# A nanobody against a Silurus CARD protein, one design at a time

The surface this nanobody covers is made of helices and an adjoining loop, with greasy side chains lying close to exposed aspartates. It belongs to a CARD domain-containing protein from Silurus, and the sequence may represent just one domain.

The target: MAAEQLSKVRLCLIESVNVAALNDLIDCLRAIDPPVLSNREANQIQQGHQVTEDKTGLLVDMVSKKGNNASTHLFDILKLRHRDIFQGLPLDQAVDRNSYEHMDTNQYNYR

The starting nanobody, a VHH of 113 residues: QVQLQESGGGLVQPGGSLRLSCAASGTIVSDTFMGWYRQAPGKERELVASISVSGLIRYAESVEGRFTISRDNVKNTLYLQMNSLKPEDTAMYYCRDQLTQSWGQGTQVTVSS

Modelled complex:
């Protein structure tokens, strides 16, 4: 499940996401409609902590708590815009490239 | 420059069908979050259907089961198949690239006897 996979890779993301990547992730998650992050949530991440690692941890925690669809969107943004970070994540092989957005999906998810 | 061009609108009787197309350039429809929106006169623009990079699809409750969003990555085109059309579906329909917040100019759909 994408939310479980996101929680599983929390420490990897904390170690690999820099300030520029973090800001880009937050911007994309606000831009999707309906948004994954509200303006208040984005401000909470950016204003409530001083170091990028703590901000990234909070981002991961918020998105994973929102469920599998929200978590899939974060993985999609990483894969599209931050491929170096995405390729370094220790994701399960069965869930990796094609299945994390479609846990049971292959041919049976909405396309 | 992202450019989105909608087509396929028109006048149709209730119960009829239309397929809208959104030809994209400056973006790849499978590399972003795409959506169809509509705006009836005097109302706010509303999301009708969206498709994520990975193909996760969401519909407005009012159209679920009647409309189908899809994309053709070879033609770089987003589609909205609209079946069982009702007068309340009458609106200007817009394609949007959500990440760049780019809009097309719209195509009019009119459902009336």
């Amino acid at each position: 499940m994408a939310a479980e996979q996101l929680s599983k890779v929390r420490l990897c993301l904390i170690e690999s996401v820099n300030v520029a990547a973090l800001n880009d992730l937050i911007d994309c998650l606000r831009a999707i409609d309906p948004p994954v992050l509200s303006n208040r949530e984005a401000n909470q991440i950016q204003q409530g902590h001083q170091v990028t690692e703590d901000k990234t941890g909070l981002l991961v925690d918020m998105v994973s708590k929102k469920g599998n669809n929200a978590s899939t969107h974060l993985f999609d943004i990483l894969k599209l815009r931050h491929r170096d970070i995405f390729q370094g994540l220790p994701l399960d092989q069965a869930v990796d490239r094609n299945s994390y957005e479609h846990m049971d999906t292959n041919q049976y998810n909405y396309r | 420059q992202v450019q989105l061009q909608e087509s396929g609108g028109g006048l149709v009787q209730p119960g009829g069908s239309l397929r809208l197309s959104c030809a994209a350039s400056g973006t790849i429809v499978s590399d972003t979050f795409m959506g169809w929106y509509r705006q009836a006169p005097g109302k706010e623009r509303e999301l009708v259907a969206s498709i994520s990079v990975s193909g996760l699809i969401r519909y407005a409750e009012s159209v679920e089961g009647r409309f189908t969003i899809s994309r053709d990555n070879v033609k770089n085109t987003l589609y909205l198949q609209m079946n069982s059309l009702k007068p309340e579906d009458t609106a200007m329909y817009y394609c949007r690239d959500q990440l760049t917040q780019s809009w097309g100019q719209g195509t009019q759909v009119t459902v009336s006897s």

No experiments lie behind this account: structures and outcomes alike are computed predictions. Residues are numbered sequentially along each chain, without an antibody numbering scheme. A script chooses the replacements, always in the binder, and each design is compared with the parent, meaning the best design so far.

## Design 1: p.Ser50Ile and p.Arg58Gly

With p.Ser50Ile and p.Arg58Gly in CDR2, the design is far inferior by the score. In the parent, Ser50 grazes target Asp33 and Arg58 rests against target Pro34, whereas the variant cannot be placed reliably. Crowding by isoleucine or the loss of a side chain at 58 could be responsible.

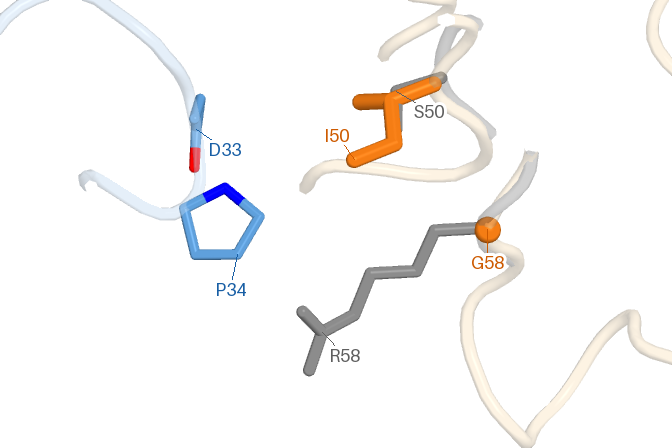
p.Ser50Ile and p.Arg58Gly laid onto the parent's pose near target Asp33 and Pro34, with old side chains gray, new ones orange and target residues blue. Only one of the repeated predictions is pictured each time, with dashes for its possible hydrogen bonds; the description keeps to bonds found in a majority of the models.

## Design 2: p.Asp31Leu

The CDR1 replacement p.Asp31Leu is inferior by the score. Asp31 lies against target Leu80, so a second leucine might seem a natural partner. Instead the binder moves, Leu31 finds no consistent contact, and its neighbour Thr32 meets Leu80. Matching two hydrophobic side chains offers little unless the geometry brings them together.

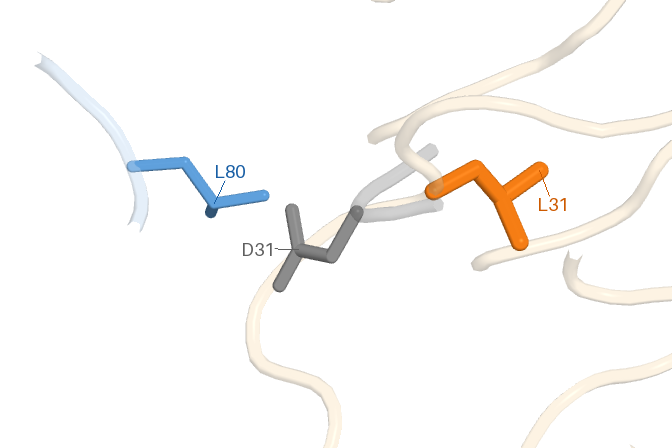
p.Asp31Leu beside target Leu80.

## Design 3: p.Phe33Leu

By the score, p.Phe33Leu in CDR1 is inferior by a wide margin. The parent's aromatic ring touches target Ile32, His73 and Ile77, bridging the loop and a helix. With leucine, no dependable binding arrangement emerges. The smaller side chain, though still hydrophobic, probably cannot span that patch.

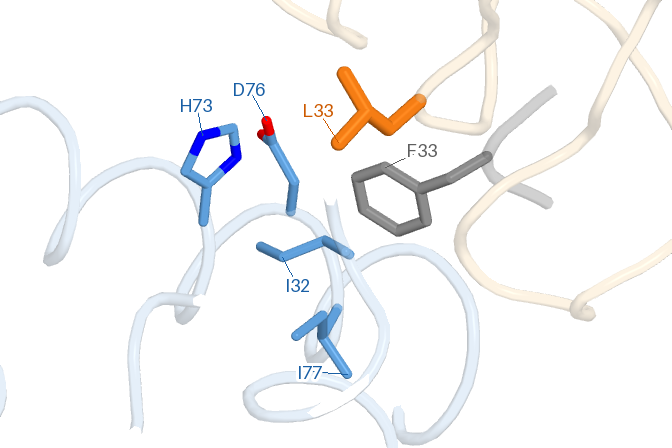
p.Phe33Leu among target Ile32, His73, Asp76 and Ile77.

## Design 4: p.Arg58Ile

Making p.Arg58Ile in CDR2 leaves the score essentially level. Isoleucine leans on target Pro34 just as arginine does, and in the adjusted pose binder Ser50 gains a hydrogen bond to the backbone of target Asp33. Arginine's charge appears dispensable, as might be expected opposite a nonpolar proline ring.

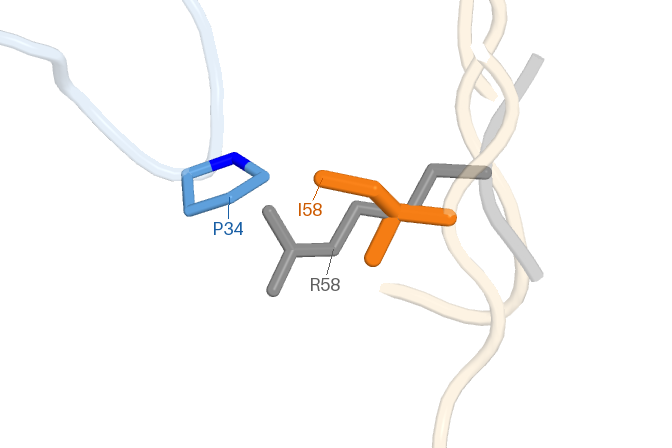
p.Arg58Ile next to target Pro34.

## Design 5: p.Gly55Arg

The CDR2 replacement p.Gly55Arg scores on a par with the parent. Gly55 only brushes target His102 and Arg111, and after the binder resettles, Arg55 has no lasting partner. There seems to be room here for a long side chain, but little for it to do.

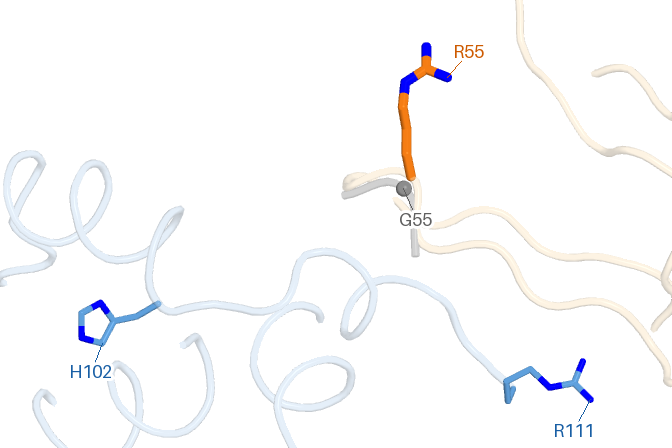
p.Gly55Arg with target His102 and Arg111.

## Design 6: p.Ser52Thr and p.Val53Ile

Together, p.Ser52Thr and p.Val53Ile in CDR2 are greatly inferior by the score. Ser52 skims target His73 and Asp76, while Thr52 sits against His73. Ile53 keeps valine's contact with target Asp76 and also reaches Leu80. The pose changes, perhaps to accommodate the extra bulk, but these fuller contacts do not explain the decline.

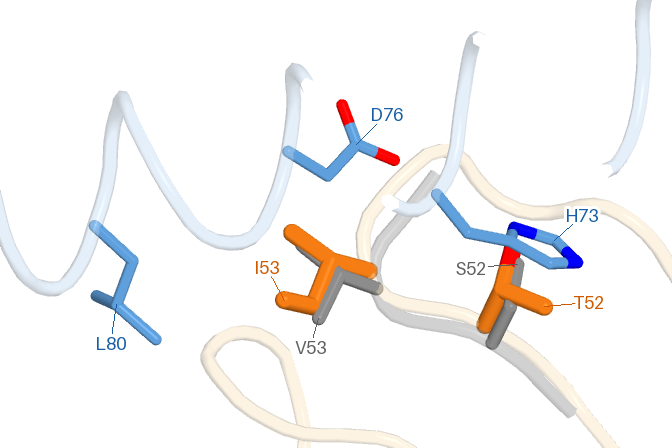
p.Val53Ile and p.Ser52Thr facing target His73, Asp76 and Leu80.

## Design 7: p.Ile51Lys

The score rates p.Ile51Lys, in CDR2, as inferior. Neither residue consistently touches the target, and the altered pose even adds a hydrogen bond from binder Ser50 to the backbone of target Asp33. Contacts leave this result unexplained. Isoleucine here commonly faces the nanobody's core, so lysine may unsettle the loop's support.

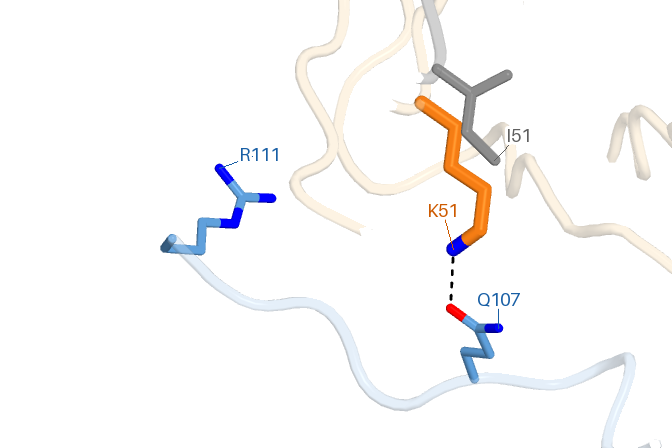
p.Ile51Lys with target Gln107 and Arg111.

## Design 8: p.Leu56Asn

Introducing p.Leu56Asn into CDR2 gives a design that is inferior by the score. Leu56 nestles against target Asn69 and Thr72, but in the new pose asparagine makes only glancing contact with Thr72 and His73. Although these target residues are polar, they seem better served by a nonpolar side chain covering them.

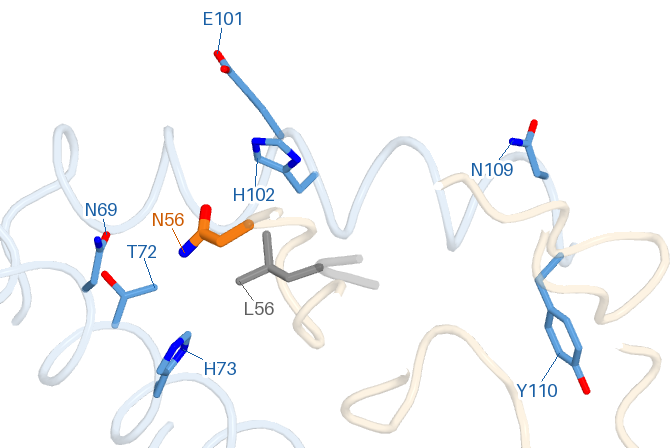
p.Leu56Asn near target Asn69, Thr72 and His73.

## Design 9: p.Ile57Leu

With p.Ile57Leu in CDR2, the score hardly changes. Ile57 touches target Arg111, the last residue of the chain, and Leu57 gives up that contact as the binder repositions. The contact with the target's tail therefore looks expendable.

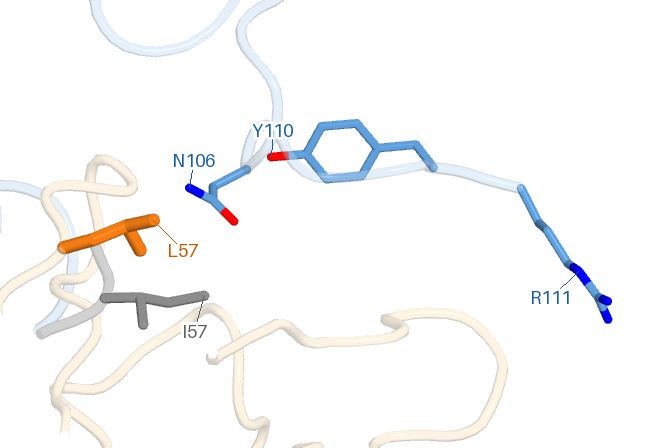
p.Ile57Leu with target Asn106, Tyr110 and Arg111.

## Design 10: p.Phe33Ile

The CDR1 replacement p.Phe33Ile proves far inferior by the score. The ring that meets target Ile32, His73 and Ile77 is gone, and the modelled complex becomes uncertain. Leucine and isoleucine now tell the same story, suggesting that this site needs phenylalanine's size or flat shape as well as its hydrophobicity.

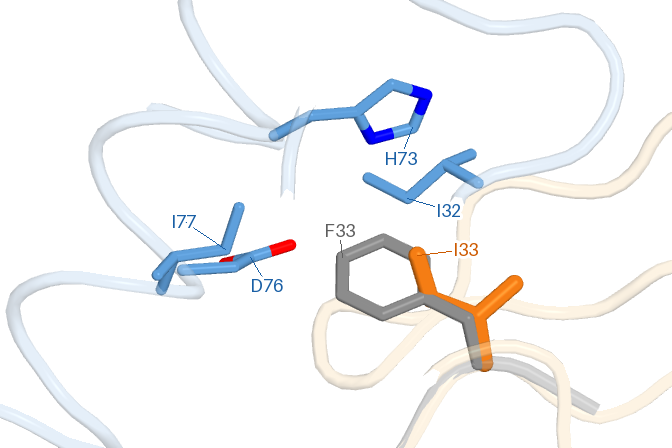
p.Phe33Ile laid onto the parent's pose among target Ile32, His73, Asp76 and Ile77.

## Design 11: p.Leu99Asn

In CDR3, p.Leu99Asn is heavily inferior by the score. Leu99 lies against Cys28 on a target helix, and with asparagine the binder has no convincing placement. Cysteine is a fairly nonpolar partner, so an amide probably forfeits a useful hydrophobic contact while being costly to shield from water.

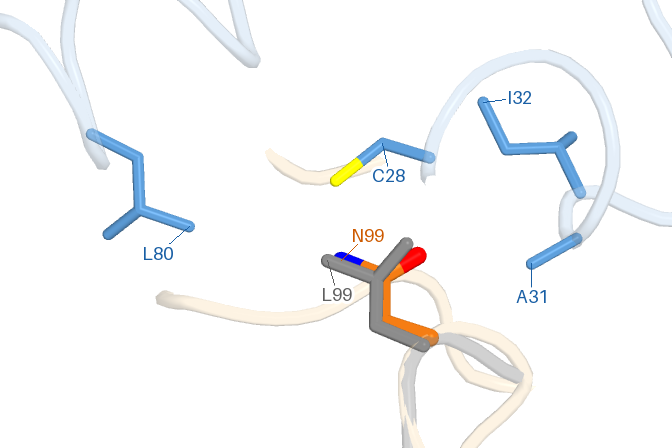
p.Leu99Asn laid onto the parent's pose beside target Cys28, Ala31, Ile32 and Leu80.

## Design 12: p.Val53Asn and p.Gln98Lys

Combining p.Val53Asn in CDR2 with p.Gln98Lys in CDR3 is far inferior by the score. In the parent, Val53 touches target Asp76, while Gln98 lies along target Asp33 and hydrogen-bonds to its backbone. The variant yields no trustworthy pose. Lysine may reproduce that backbone bond poorly despite the nearby negative charge, though either replacement could be at fault.

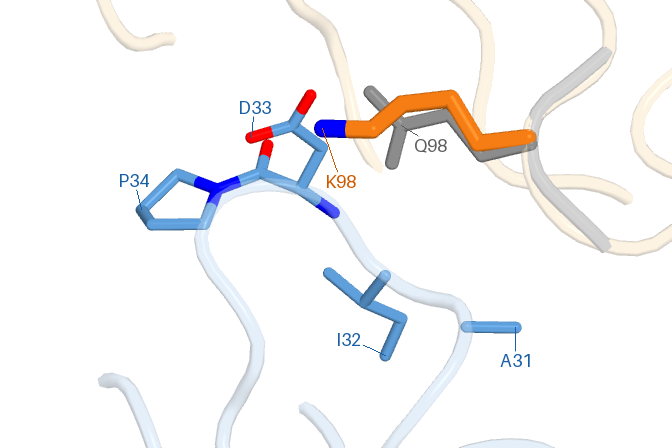
p.Gln98Lys laid onto the parent's pose near target Ala31, Ile32, Asp33 and Pro34.

## Design 13: p.Leu56Ile

The CDR2 replacement p.Leu56Ile is superior by the score. As the binder adjusts, isoleucine retains leucine's contacts with target Asn69 and Thr72 and adds His73. The two side chains are equal in size, but isoleucine branches nearer the backbone, which plausibly fits this helix face better. This design becomes the parent.

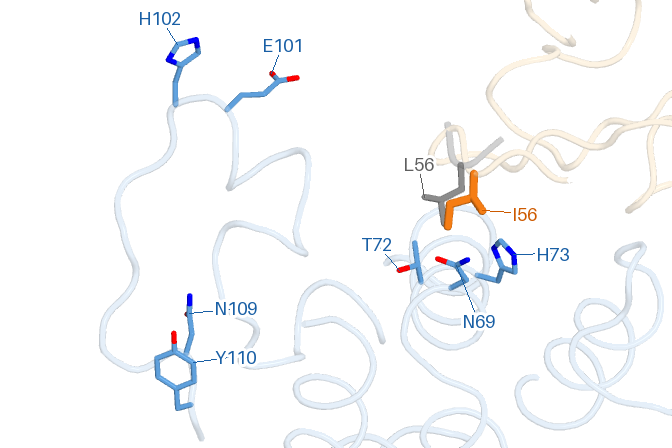
p.Leu56Ile near target Asn69, Thr72 and His73.

## Design 14: p.Asp31His and p.Ser50Lys

Against the new parent, p.Asp31His in CDR1 with p.Ser50Lys in CDR2 is greatly inferior by the score. The parent's Asp31 touches target Leu80, and its Ser50 hydrogen-bonds to the backbone of target Asp33. The variant cannot be positioned with confidence. Lysine may be too long for serine's place, but its effect cannot be separated from histidine's.

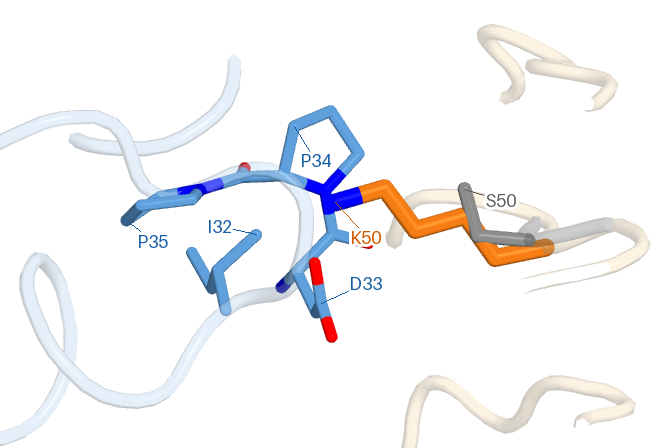
p.Ser50Lys laid onto the parent's pose by target Ile32, Asp33, Pro34 and Pro35.

## Design 15: p.Asp31Ser and p.Ile56Asp

By the score, p.Asp31Ser in CDR1 plus p.Ile56Asp in CDR2 is far inferior. Ser31 keeps only a faint contact with target Leu80, and Asp56 merely grazes Asn69 and His73, losing Thr72. The binder moves, and its Ser54 loses both hydrogen bonds to target Asp76. A polar residue at 56 again looks unsuitable, although Ser31 may share the blame.

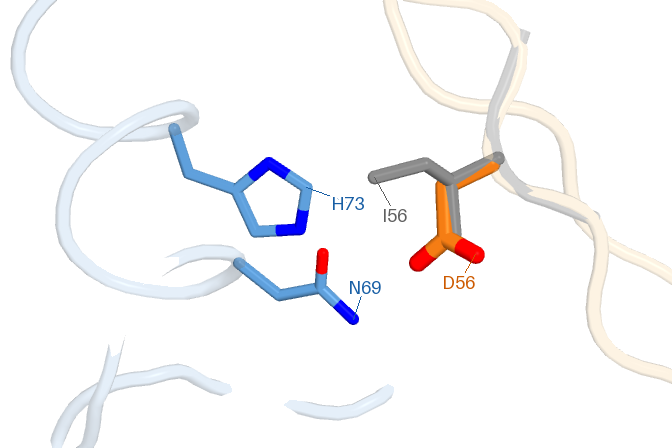
p.Ile56Asp near target Asn69 and His73, with the parent laid onto the new pose.

## Design 16: p.Ser54His and p.Gln98Ser

The pairing of p.Ser54His in CDR2 and p.Gln98Ser in CDR3 is inferior by a large margin on the score. The parent's Ser54 makes two hydrogen bonds to target Asp76, one involving backbone, while Gln98 touches target Ile32 and Asp33 and bonds to the latter's backbone. No reliable complex is predicted for the variant. Histidine may be too bulky, serine too short, or both.

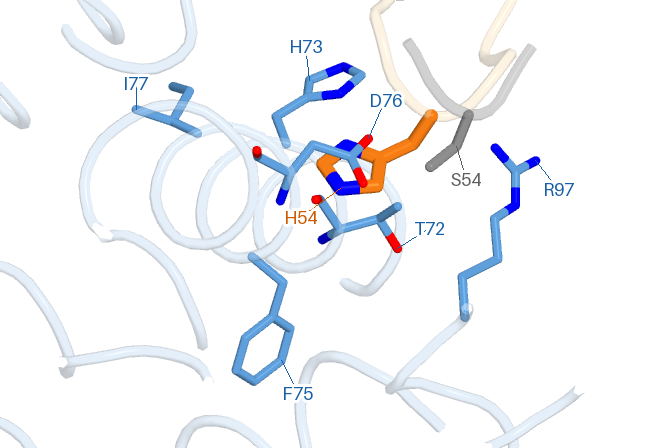
p.Ser54His laid onto the parent's pose near target Thr72, His73, Asp76 and Ile77.

## Design 17: p.Asp31Val and p.Gln98Met

A design carrying p.Asp31Val in CDR1 and p.Gln98Met in CDR3 is far inferior by the score. These alter the residues facing target Leu80 and the Ile32–Asp33 stretch, and the placement becomes doubtful. Methionine approximates glutamine's length but lacks its hydrogen-bonding amide. That may matter, although another hydrophobic residue at 31, leucine, is inferior even alone.

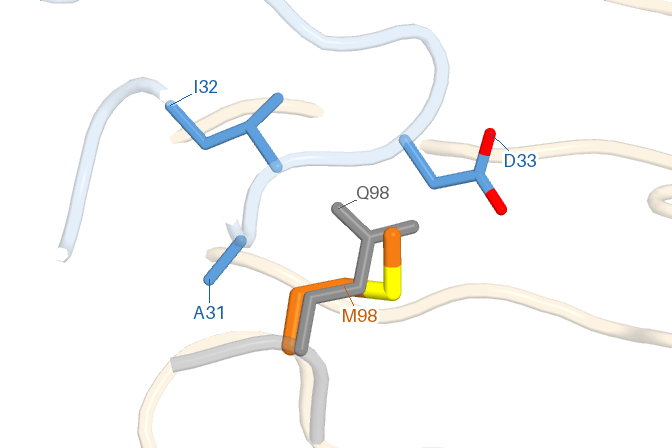
p.Gln98Met laid onto the parent's pose beside target Ala31, Ile32 and Asp33.

## Design 18: p.Val53Pro and p.Arg58His

With p.Val53Pro and p.Arg58His in CDR2, the design is superior by the score. Pro53 keeps valine's contact with target Asp76 but drops Leu80, and His58 takes over against target Pro34. In the revised pose, binder Phe33 also reaches Asp76 and framework Leu47 reaches Pro34. Proline may stiffen the loop and histidine may stack well on Pro34, but neither can be credited alone. Both replacements pass into the new parent.

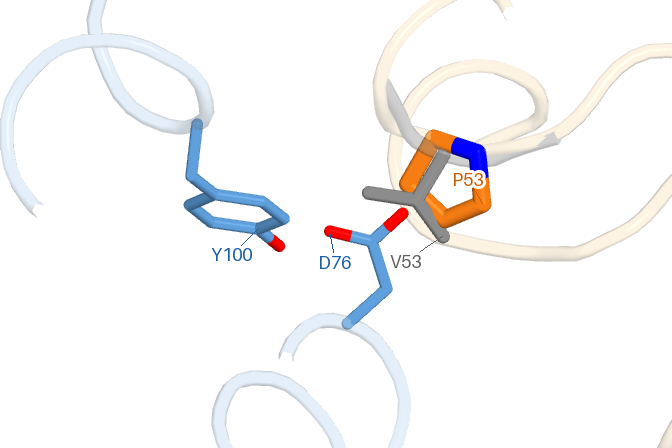
p.Val53Pro near target Asp76 and Tyr100, with the previous parent laid onto the new pose.

## Design 19: p.His58Val and p.Tyr59Val

The CDR2 pair p.His58Val and p.Tyr59Val roughly ties with the parent by the score. Val58 still meets target Pro34, and position 59 has no persistent target contact with either side chain. The binder moves and its Leu47 loses Pro34, apparently at little cost. Position 58 again seems tolerant, and the parent stays.

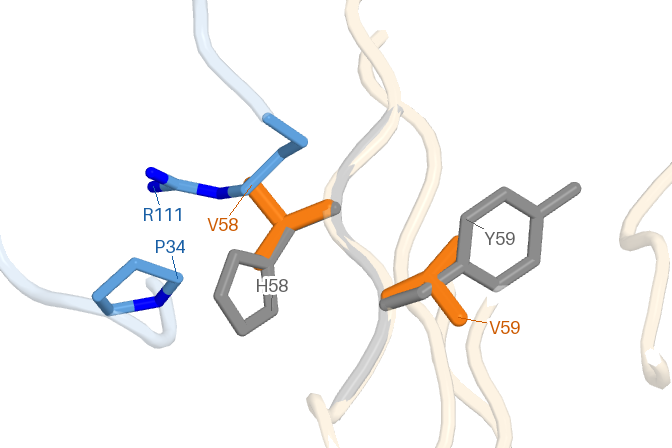
p.His58Val and p.Tyr59Val with target Pro34 and Arg111, the parent laid onto the new pose.

## What this target wants from a binder

The best design overall is Design 18, carrying p.Val53Pro, p.Leu56Ile and p.Arg58His. It is far superior to the start by the score, and its interface is predicted with confidence.

Its sequence: QVQLQESGGGLVQPGGSLRLSCAASGTIVSDTFMGWYRQAPGKERELVASISPSGIIHYAESVEGRFTISRDNVKNTLYLQMNSLKPEDTAMYYCRDQLTQSWGQGTQVTVSS

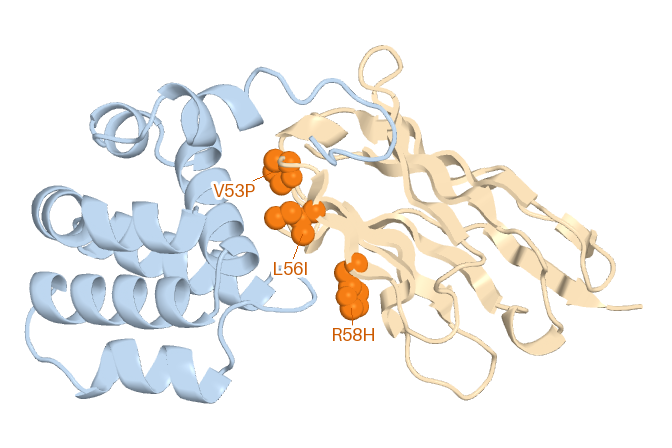
The whole final complex, with the target pale blue, the binder pale orange and side chains that differ from the start as orange spheres.

The predictions favor three hydrophobic anchors on the binder. Phe33 supplies a broad ring over target Ile32, His73, Asp76 and Ile77, Leu99 covers target Cys28, and Ile56 fits across target Asn69, Thr72 and His73.

Around these, the favored design meets the target's aspartates with neutral hydrogen-bonding groups. Binder Ser54 holds Asp76, with Pro53 alongside. At target Asp33, framework Tyr37 forms a hydrogen bond, Leu47 adds nonpolar contact, and Ser50 and Gln98 bond to the backbone. The evidence here is less direct, since positions 50, 53, 54 and 98 change only in pairs, and 37 and 47 are never varied. Opposite target Pro34, binder position 58 appears to accept arginine, isoleucine, histidine or valine.

The predictions argue against smaller aliphatic residues at binder position 33, polar ones at 56 or 99, leucine at 31 and lysine at 51. More tentatively, they discourage enlarging the serines at 50 and 54 or giving up the glutamine at 98. They favor close-fitting nonpolar side chains on the target's helices, with the hydrogen bonds to its two aspartates preserved.